# Side-chain chemistry of a minibinder against hemerythrin

The site on hemerythrin from *Magelona berkeleyi* posed a problem of mixed chemistry. Aromatic and aliphatic side chains lay among serines, charged residues and exposed backbone, so a binder had to cover nonpolar surface without leaving buried polar groups unpaired.

Target sequence: MPSYKCPEPYVWDCSFRTFYQQIDEDHKGLFLATFTVAAFPFSKSALKNLNAVMIQHFVNEENIMKRAEYVGFPEHKKIHDEFLAKLAGFSCPVGQGDIDFAKQWLVDHVKNIDFKYKRQL

Starting minibinder, 63 residues: SDDDEEDHALSKLIQKLAKSIDNRAEGLRLIAKEIGSSDPRAARAARAVREVFEAFWKVNPNQ

This is the structural model for those sequences.
């Protein structure tokens, strides 16, 4: 899978738009939460918030995929579950390697994996 | 502890600002209120959080 450039500063922009309003609003929040952990790696609350918003977003997105009977849903969910397992292993202070991983994962997930469902939900 | 209090202040402000993410004027008002707080932990948190949200609003203007 290609690796995309992380935005600097780490914020959502229109290149990440899926054109599903709920999903795009969720994605803005994920970039914000990830950027916040990167800015405050000592913060247990920032990390807890990132976990919480990621879980909620994956539930929202998976429900949309299920309702649409999206053929890619099982593989997409597997990818979500694997990331949540890795994210759950982060601890404060969050190391730079874990921060870089989360930043790159989100960018690549949106553009490589989420973009596959465009016009199909 | 002081670390726990600063972390709590940070979390509260982030949650409020996330609800107003598309309203820069309201977000800046909330941030200014916290920067003016007599609690130096709340003021530090607000200044740091401002950088994150200003970056978002610069890329995504909606005012």
């Amino acid at each position: 899978m290609p690796s995309y450039k992380c935005p600097e500063p780490y914020v959502w922009d229109c290149s990440f738009r899926t054109f599903y309003q709920q999903i795009d609003e969720d994605h803005k929040g994920l970039f914000l939460a990830t950027f916040t952990v990167a800015a405050f790696p000592f913060s247990k609350s920032a990390l807890k918030n990132l976990n919480a918003v990621m879980i909620q977003h994956f539930v929202n997105e998976e429900n949309i995929m299920k309702r649409a009977e999206y053929v890619g849903f099982p593989e997409h969910k597997k990818i979500h579950d694997e990331f949540l397992a890795k994210l759950a292993g982060f601890s404060c202070p969050v190391g730079q390697g874990d921060i870089d991983f989360a930043k790159q994962w989100l960018v690549d997930h949106v553009k490589n994996i989420d973009f596959k469902y465009k016009r199909q939900l | 502890s002081d670390d726990d209090e600063e972390d709590h202040a940070l979390s509260k402000l982030i949650q409020k600002l996330a609800k107003s993410i598309d309203n820069r004027a309201e977000g800046l008002r909330l941030i200014a209120k916290e920067i003016g707080s007599s609690d130096p932990r709340a003021a530090r948190a607000a200044r740091a959080v401002r950088e994150v949200f200003e970056a978002f609003w610069k890329v995504n203007p909606n005012q």

Binding was never measured, and every structure and outcome described here came from computational prediction. A script chose the edits, and each candidate was compared with the baseline, the best design at that point. Residues belong to the binder unless assigned to the target.

## Ile14Asp and Ala55Ile

Ile14, in helix 1, rested against target Thr36, and Ala55, in helix 3, against target Pro9. With aspartate and isoleucine in their places, the modelled interface deteriorated. No reliable pose emerged. Burying a carboxylate at position 14 was a plausible cause, although crowding at position 55 could have contributed.

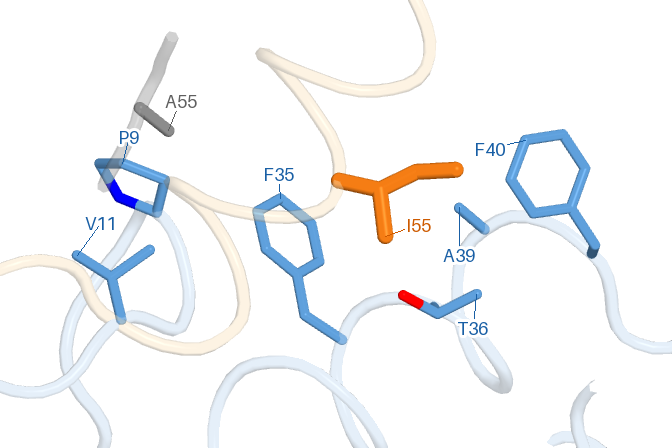
Ala55Ile is overlaid on the earlier pose, with the old side chain gray, the new one orange, and target Pro9, Val11, Phe35, Thr36, Ala39 and Phe40 blue. In every panel, a dashed line is a polar contact in that particular model; some don't hold up in repeat predictions, and the text doesn't count them.

## Phe56Tyr

Phe56, in helix 3, packed against target Val11 and Lys28. Its replacement by tyrosine was predicted to be beneficial, and this candidate became the baseline. The ring kept the same partners, so the contacts did not explain the gain. A hydroxyl may simply have suited the partly polar surroundings of the lysine.

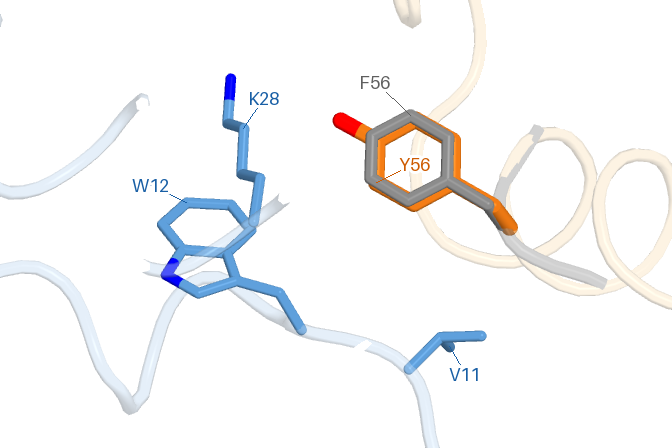
Phe56Tyr is shown with target Val11, Trp12 and Lys28.

## Ser11Gln, Asp22Gly and Tyr56Trp

Ser11, in helix 1, touched target Ser45, while Tyr56 lay on target Val11 and Lys28. The loop residue Asp22 formed a salt bridge with target Lys28, close to the like charge of target Glu25. Together, the edits were predicted to diminish binding greatly, and the binder could not be placed with confidence. The missing carboxylate, a looser loop or the bulkier side chains could each have been responsible.

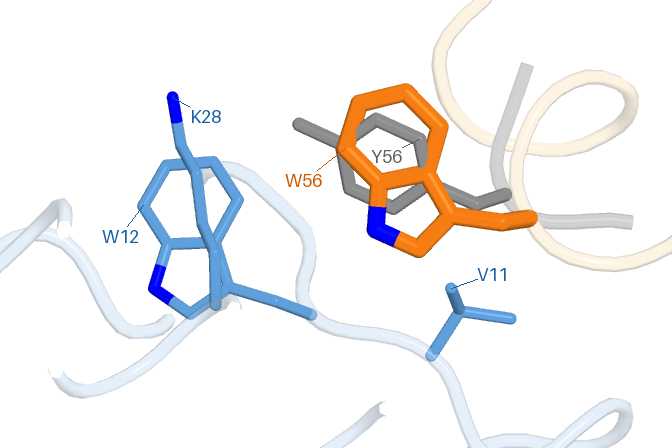
Tyr56Trp is shown beside target Val11, Trp12 and Lys28.

## Asp7Thr and Ile14Leu

Asp7, in helix 1, hydrogen-bonded to target Ser43 and Ser45 and to the backbone of target Lys44 and Ser45. Ile14 met target Thr36. Substituting threonine and leucine was predicted to be strongly deleterious and left the pose uncertain. Threonine probably could not replace a carboxylate among these clustered hydrogen-bond donors, though leucine's different branching may also have mattered.

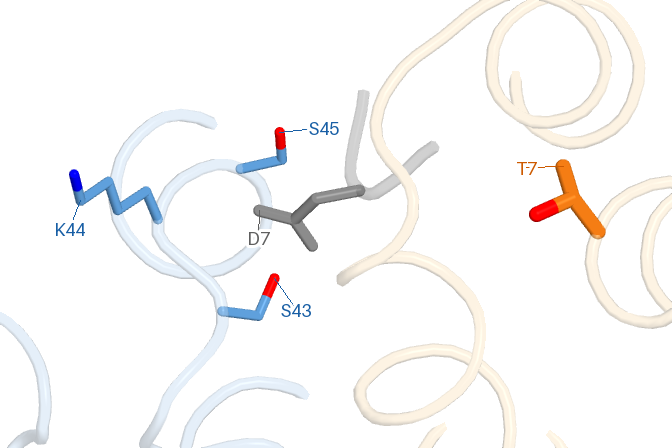
Asp7Thr is superposed on the earlier pose near target Ser43, Lys44 and Ser45.

## Ala55Phe and Asn60Gln

Ala55 contacted target Pro9, and Asn60, in the loop after helix 3, lay against target Trp12 and hydrogen-bonded to its backbone. The modelled interface deteriorated when both were enlarged.

Phe55 reached target Phe35 as well as Pro9, but Gln60 lost the hydrogen bond and only grazed target Val11. Val52 gained target Ala39 and Phe40, Tyr56 exchanged target Lys28 for Phe35, and Gln15 lost a hydrogen bond to target Asn49. The added nonpolar packing apparently did not repay these losses.

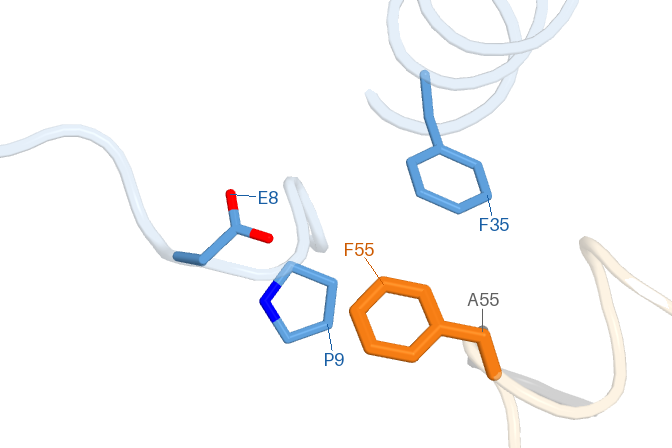
Ala55Phe is shown with target Glu8, Pro9 and Phe35, with the old binder laid onto the new pose.

## Gly27Ser and Phe53Tyr

Gly27, in helix 2, had no persistent target partner, whereas Phe53, in helix 3, rested on target Leu32. This pair of edits was predicted to diminish binding sharply. With no dependable pose, the cause remained open: serine may have crowded the binder's fold, or the tyrosine hydroxyl may have been poorly accommodated near the leucine.

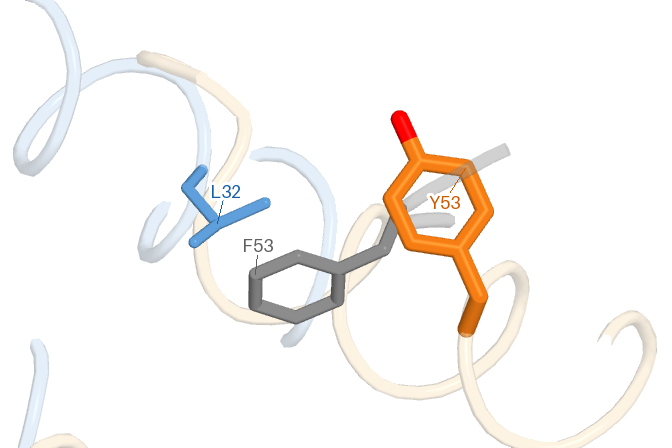
Phe53Tyr is overlaid on the earlier pose beside target Leu32.

## Ala45Val and Val52Ile

Both positions lay in helix 3, where Val52 touched target Phe35 and Ala45 made no lasting target contact. The modelled interface improved greatly, and both edits were carried forward.

Ile52 spanned target Phe35 and Phe40, Val45 stayed off the interface, and Ser11 ceased to pack against target Ser45. Isoleucine's extra carbon probably filled space between the aromatic rings, although an indirect contribution from Val45 could not be excluded.

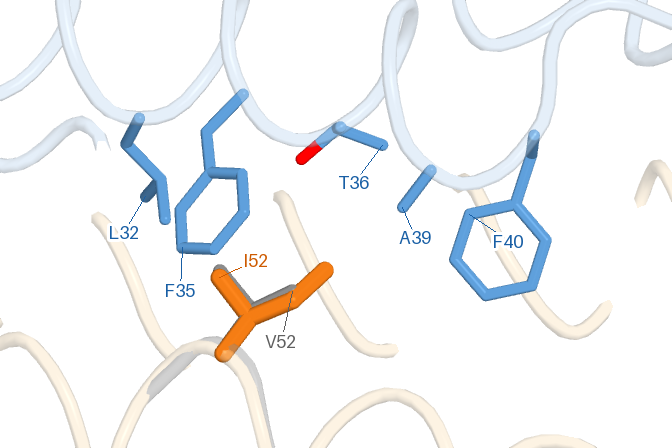
Val52Ile is shown among target Leu32, Phe35, Thr36, Ala39 and Phe40.

## Asn60Pro

Asn60 still packed against target Trp12 and hydrogen-bonded to its backbone. Proline here was predicted to be strongly deleterious, and no trustworthy pose remained. Because the edit stood alone, the effect belonged to this position. Proline cannot donate a hydrogen bond and restricts the backbone, so it probably removed a polar anchor and may have distorted the loop.

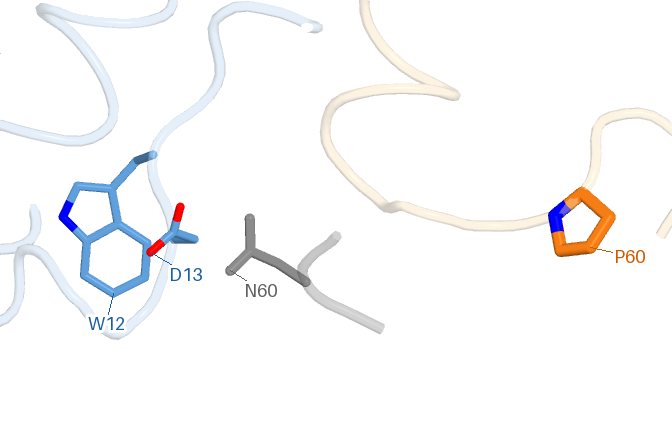
Asn60Pro is superposed on the earlier pose near target Trp12 and Asp13.

## Asp3Gln, His8Glu and Ser11Gly

In helix 1, Asp3 had no regular target partner, and His8 and Ser11 only brushed target Ser45. The edits were predicted to boost binding and entered the baseline. Gln3 and Glu8 made no stable contact, Gly11 remained marginal, and Asp7 lost its hydrogen bonds to the target's Lys44 backbone and Ser45 side chain. These contacts did not account for the improvement.

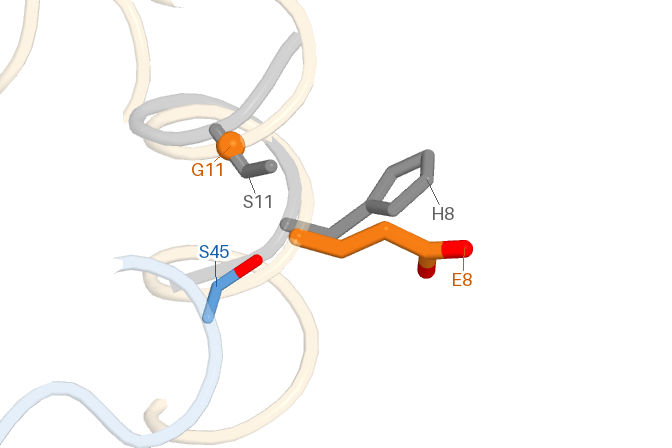
Ser11Gly and His8Glu are shown with target Ser45.

## Asp7Val, Ile14Asn and Ile21Arg

Asp7 hydrogen-bonded to target Ser43 and the backbone of target Ser45. Ile14 touched target Thr36, and the loop residue Ile21 lay against target Lys28 and Leu32. The modelled interface deteriorated severely with these edits, leaving no credible pose. Each was a plausible mismatch: valine removed hydrogen-bond acceptors, asparagine made a packing residue polar, and arginine brought positive charge toward a lysine.

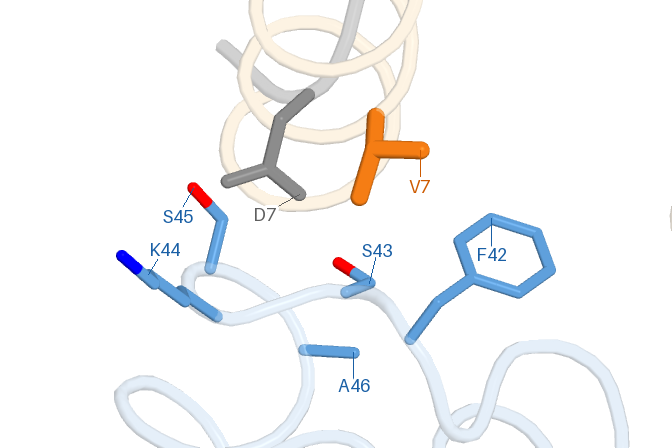
Asp7Val is shown with target Phe42, Ser43, Lys44, Ser45 and Ala46.

## Ile52Met and Phe53Val

Ile52 sat against target Phe35 and Phe40, and Phe53 against target Leu32. Exchanging them for methionine and valine was predicted to be highly deleterious, and the binder's placement became uncertain. Both replacements were nonpolar, which suggested that shape mattered as well, since methionine is more flexible than isoleucine and valine is much smaller than phenylalanine.

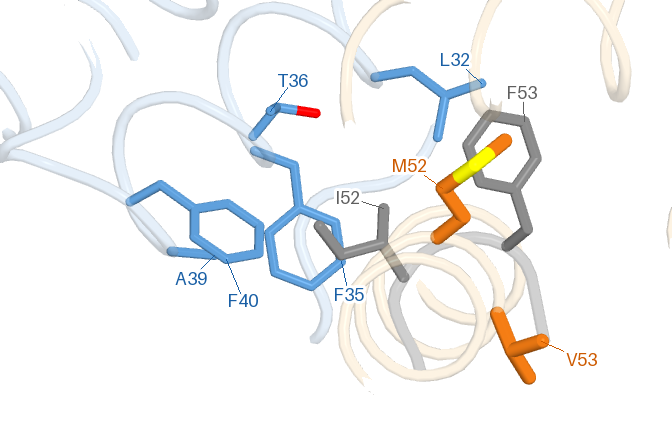
Ile52Met and Phe53Val are overlaid on the earlier pose with target Leu32, Phe35, Thr36, Ala39 and Phe40.

## Tyr56Arg and Val59Ala

Tyr56 covered target Val11 and Lys28, while Val59, a helical turn further on, met target Val11 and Asp13. The edits were predicted to diminish binding substantially, and no reliable pose was found. Replacing a ring with a positive charge beside the target lysine offered a likely explanation, though this candidate alone could not separate that from the shortening of Val59.

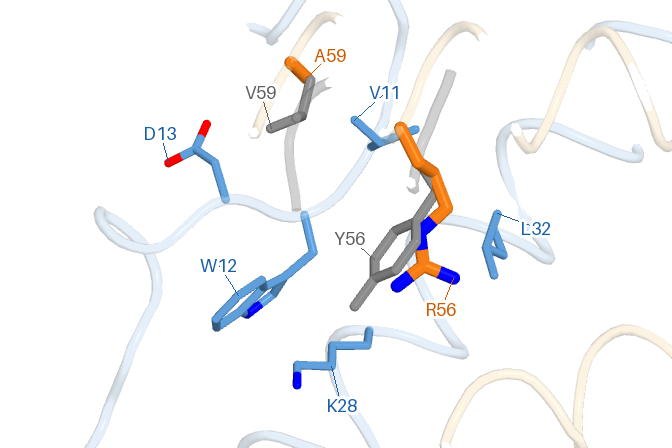
Val59Ala and Tyr56Arg are superposed on the earlier pose with target Val11, Trp12, Asp13, Lys28 and Leu32.

## Asp7Ser, Gln15Phe and Tyr56Glu

Asp7 engaged target Ser43 and Ser45, Gln15 in helix 1 skimmed target Asn49, and Tyr56 rested on target Val11 and Lys28. This combination was predicted to be strongly deleterious and gave no secure pose. Glutamate might have paired with the lysine but offered little surface to the valine, and serine lacked aspartate's charge and reach. The part played by Phe15 was unresolved.

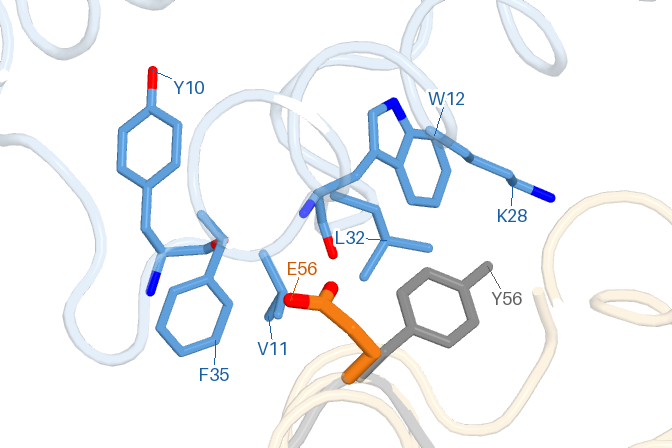
Tyr56Glu is overlaid on the earlier pose among target Tyr10, Val11, Trp12, Lys28, Leu32 and Phe35.

## Ala9Phe and Ala42Lys

Neither Ala9 in helix 1 nor Ala42 in helix 3 consistently touched the target. With phenylalanine and lysine there, the modelled interface improved, and the candidate became the baseline.

The new side chains also stayed off the target. Elsewhere, Asp7 regained its hydrogen bond to the backbone of target Lys44, Ile14 reached target Leu32, and Gln63 hydrogen-bonded to target Lys28. Asp22 no longer lay close to target Glu25, while Ile52 lost target Phe40 and Phe53 lost target Leu32. The benefit was presumably indirect, perhaps through a shift in how the helices sat.

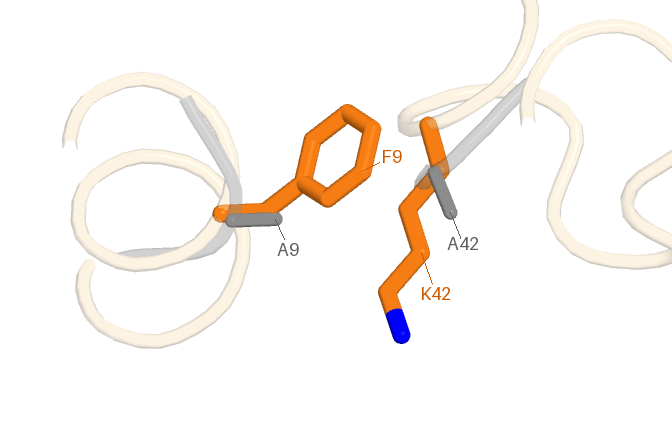
Ala9Phe and Ala42Lys are shown, with no target residue near enough to be drawn.

## Asp4Glu and Val59Ala

Asp4, in helix 1, had no lasting target contact, and Val59 packed against target Val11 and Asp13. The edits were predicted to be roughly neutral, and the baseline was retained.

Glu4 remained off the interface, and Ala59 only grazed target Val11 and Trp12. Gln15 bonded to target Asn49, and Phe53 replaced Ile14 against target Leu32, but Gln63 lost its bond to target Lys28 and Asp22 again approached target Glu25. These shifts may have cancelled out. The tolerance of Ala59 also pointed to arginine as the main liability when Val59Ala had accompanied Tyr56Arg.

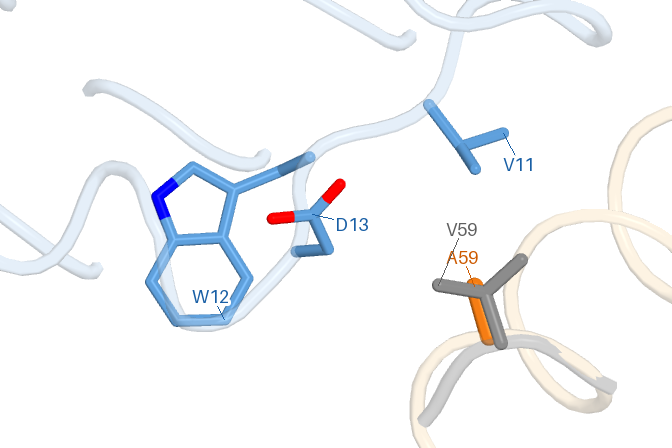
Val59Ala is shown beside target Val11, Trp12 and Asp13.

## Asp22Lys, Ala48Gly and Phe53Tyr

Asp22 formed its salt bridge with target Lys28, Ala48 in helix 3 lay on target Phe40, and Phe53 now lacked a regular target partner. The edits were predicted to diminish binding and were not kept.

Lys22 only brushed target Glu25, Gly48 scarcely reached target Phe40, and Tyr53 made no stable contact. Ile14 traded target Leu32 for Ala46 and Asn49, and Ile52 gained target Thr36. Losing the salt bridge and the alanine methyl probably outweighed the new packing, though Tyr53 may have contributed.

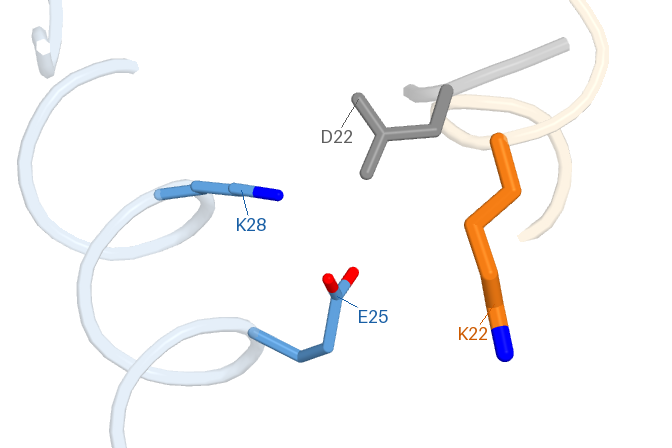
Asp22Lys is shown with target Glu25 and Lys28.

## The final design and the preferences of the site

The best design was the candidate that introduced Ala9Phe and Ala42Lys, which also carried Phe56Tyr, Ala45Val, Val52Ile, Asp3Gln, His8Glu and Ser11Gly. Its modelled interface was greatly improved over the start and was predicted with confidence.

Final sequence: SDQDEEDEFLGKLIQKLAKSIDNRAEGLRLIAKEIGSSDPRKARVARAVREIFEAYWKVNPNQ

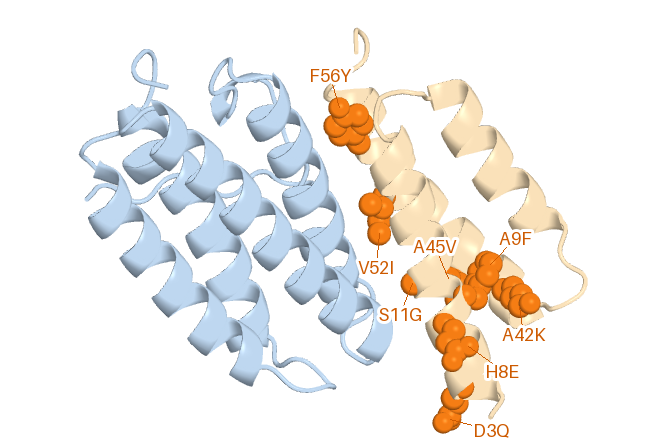
The final complex is shown with the target pale blue, the binder pale orange and the side chains that differ from the start as orange spheres.

The predictions favored a closely fitted nonpolar centre. It comprised isoleucine at position 52 against target Phe35, tyrosine at 56 across target Val11 and Lys28, and Ile14 and Ile21 around target Leu32. Leu10 and Ala48 covered target Phe40, and the small Ala55 met target Pro9. Around this centre, they favored short polar side chains: aspartate at 7 for target Ser43 to Ser45, asparagine at 60 for the backbone of target Trp12, and aspartate at 22 for target Lys28.

The clearest substitution to avoid was proline at 60. On the weaker evidence of combined edits, the predictions also disfavored removing either aspartate, replacing Ile14 or Phe53, enlarging Ala55, and placing a charged residue or tryptophan at 56. Position 59 appeared more forgiving, and positions with little or no target contact offered room to boost predicted binding.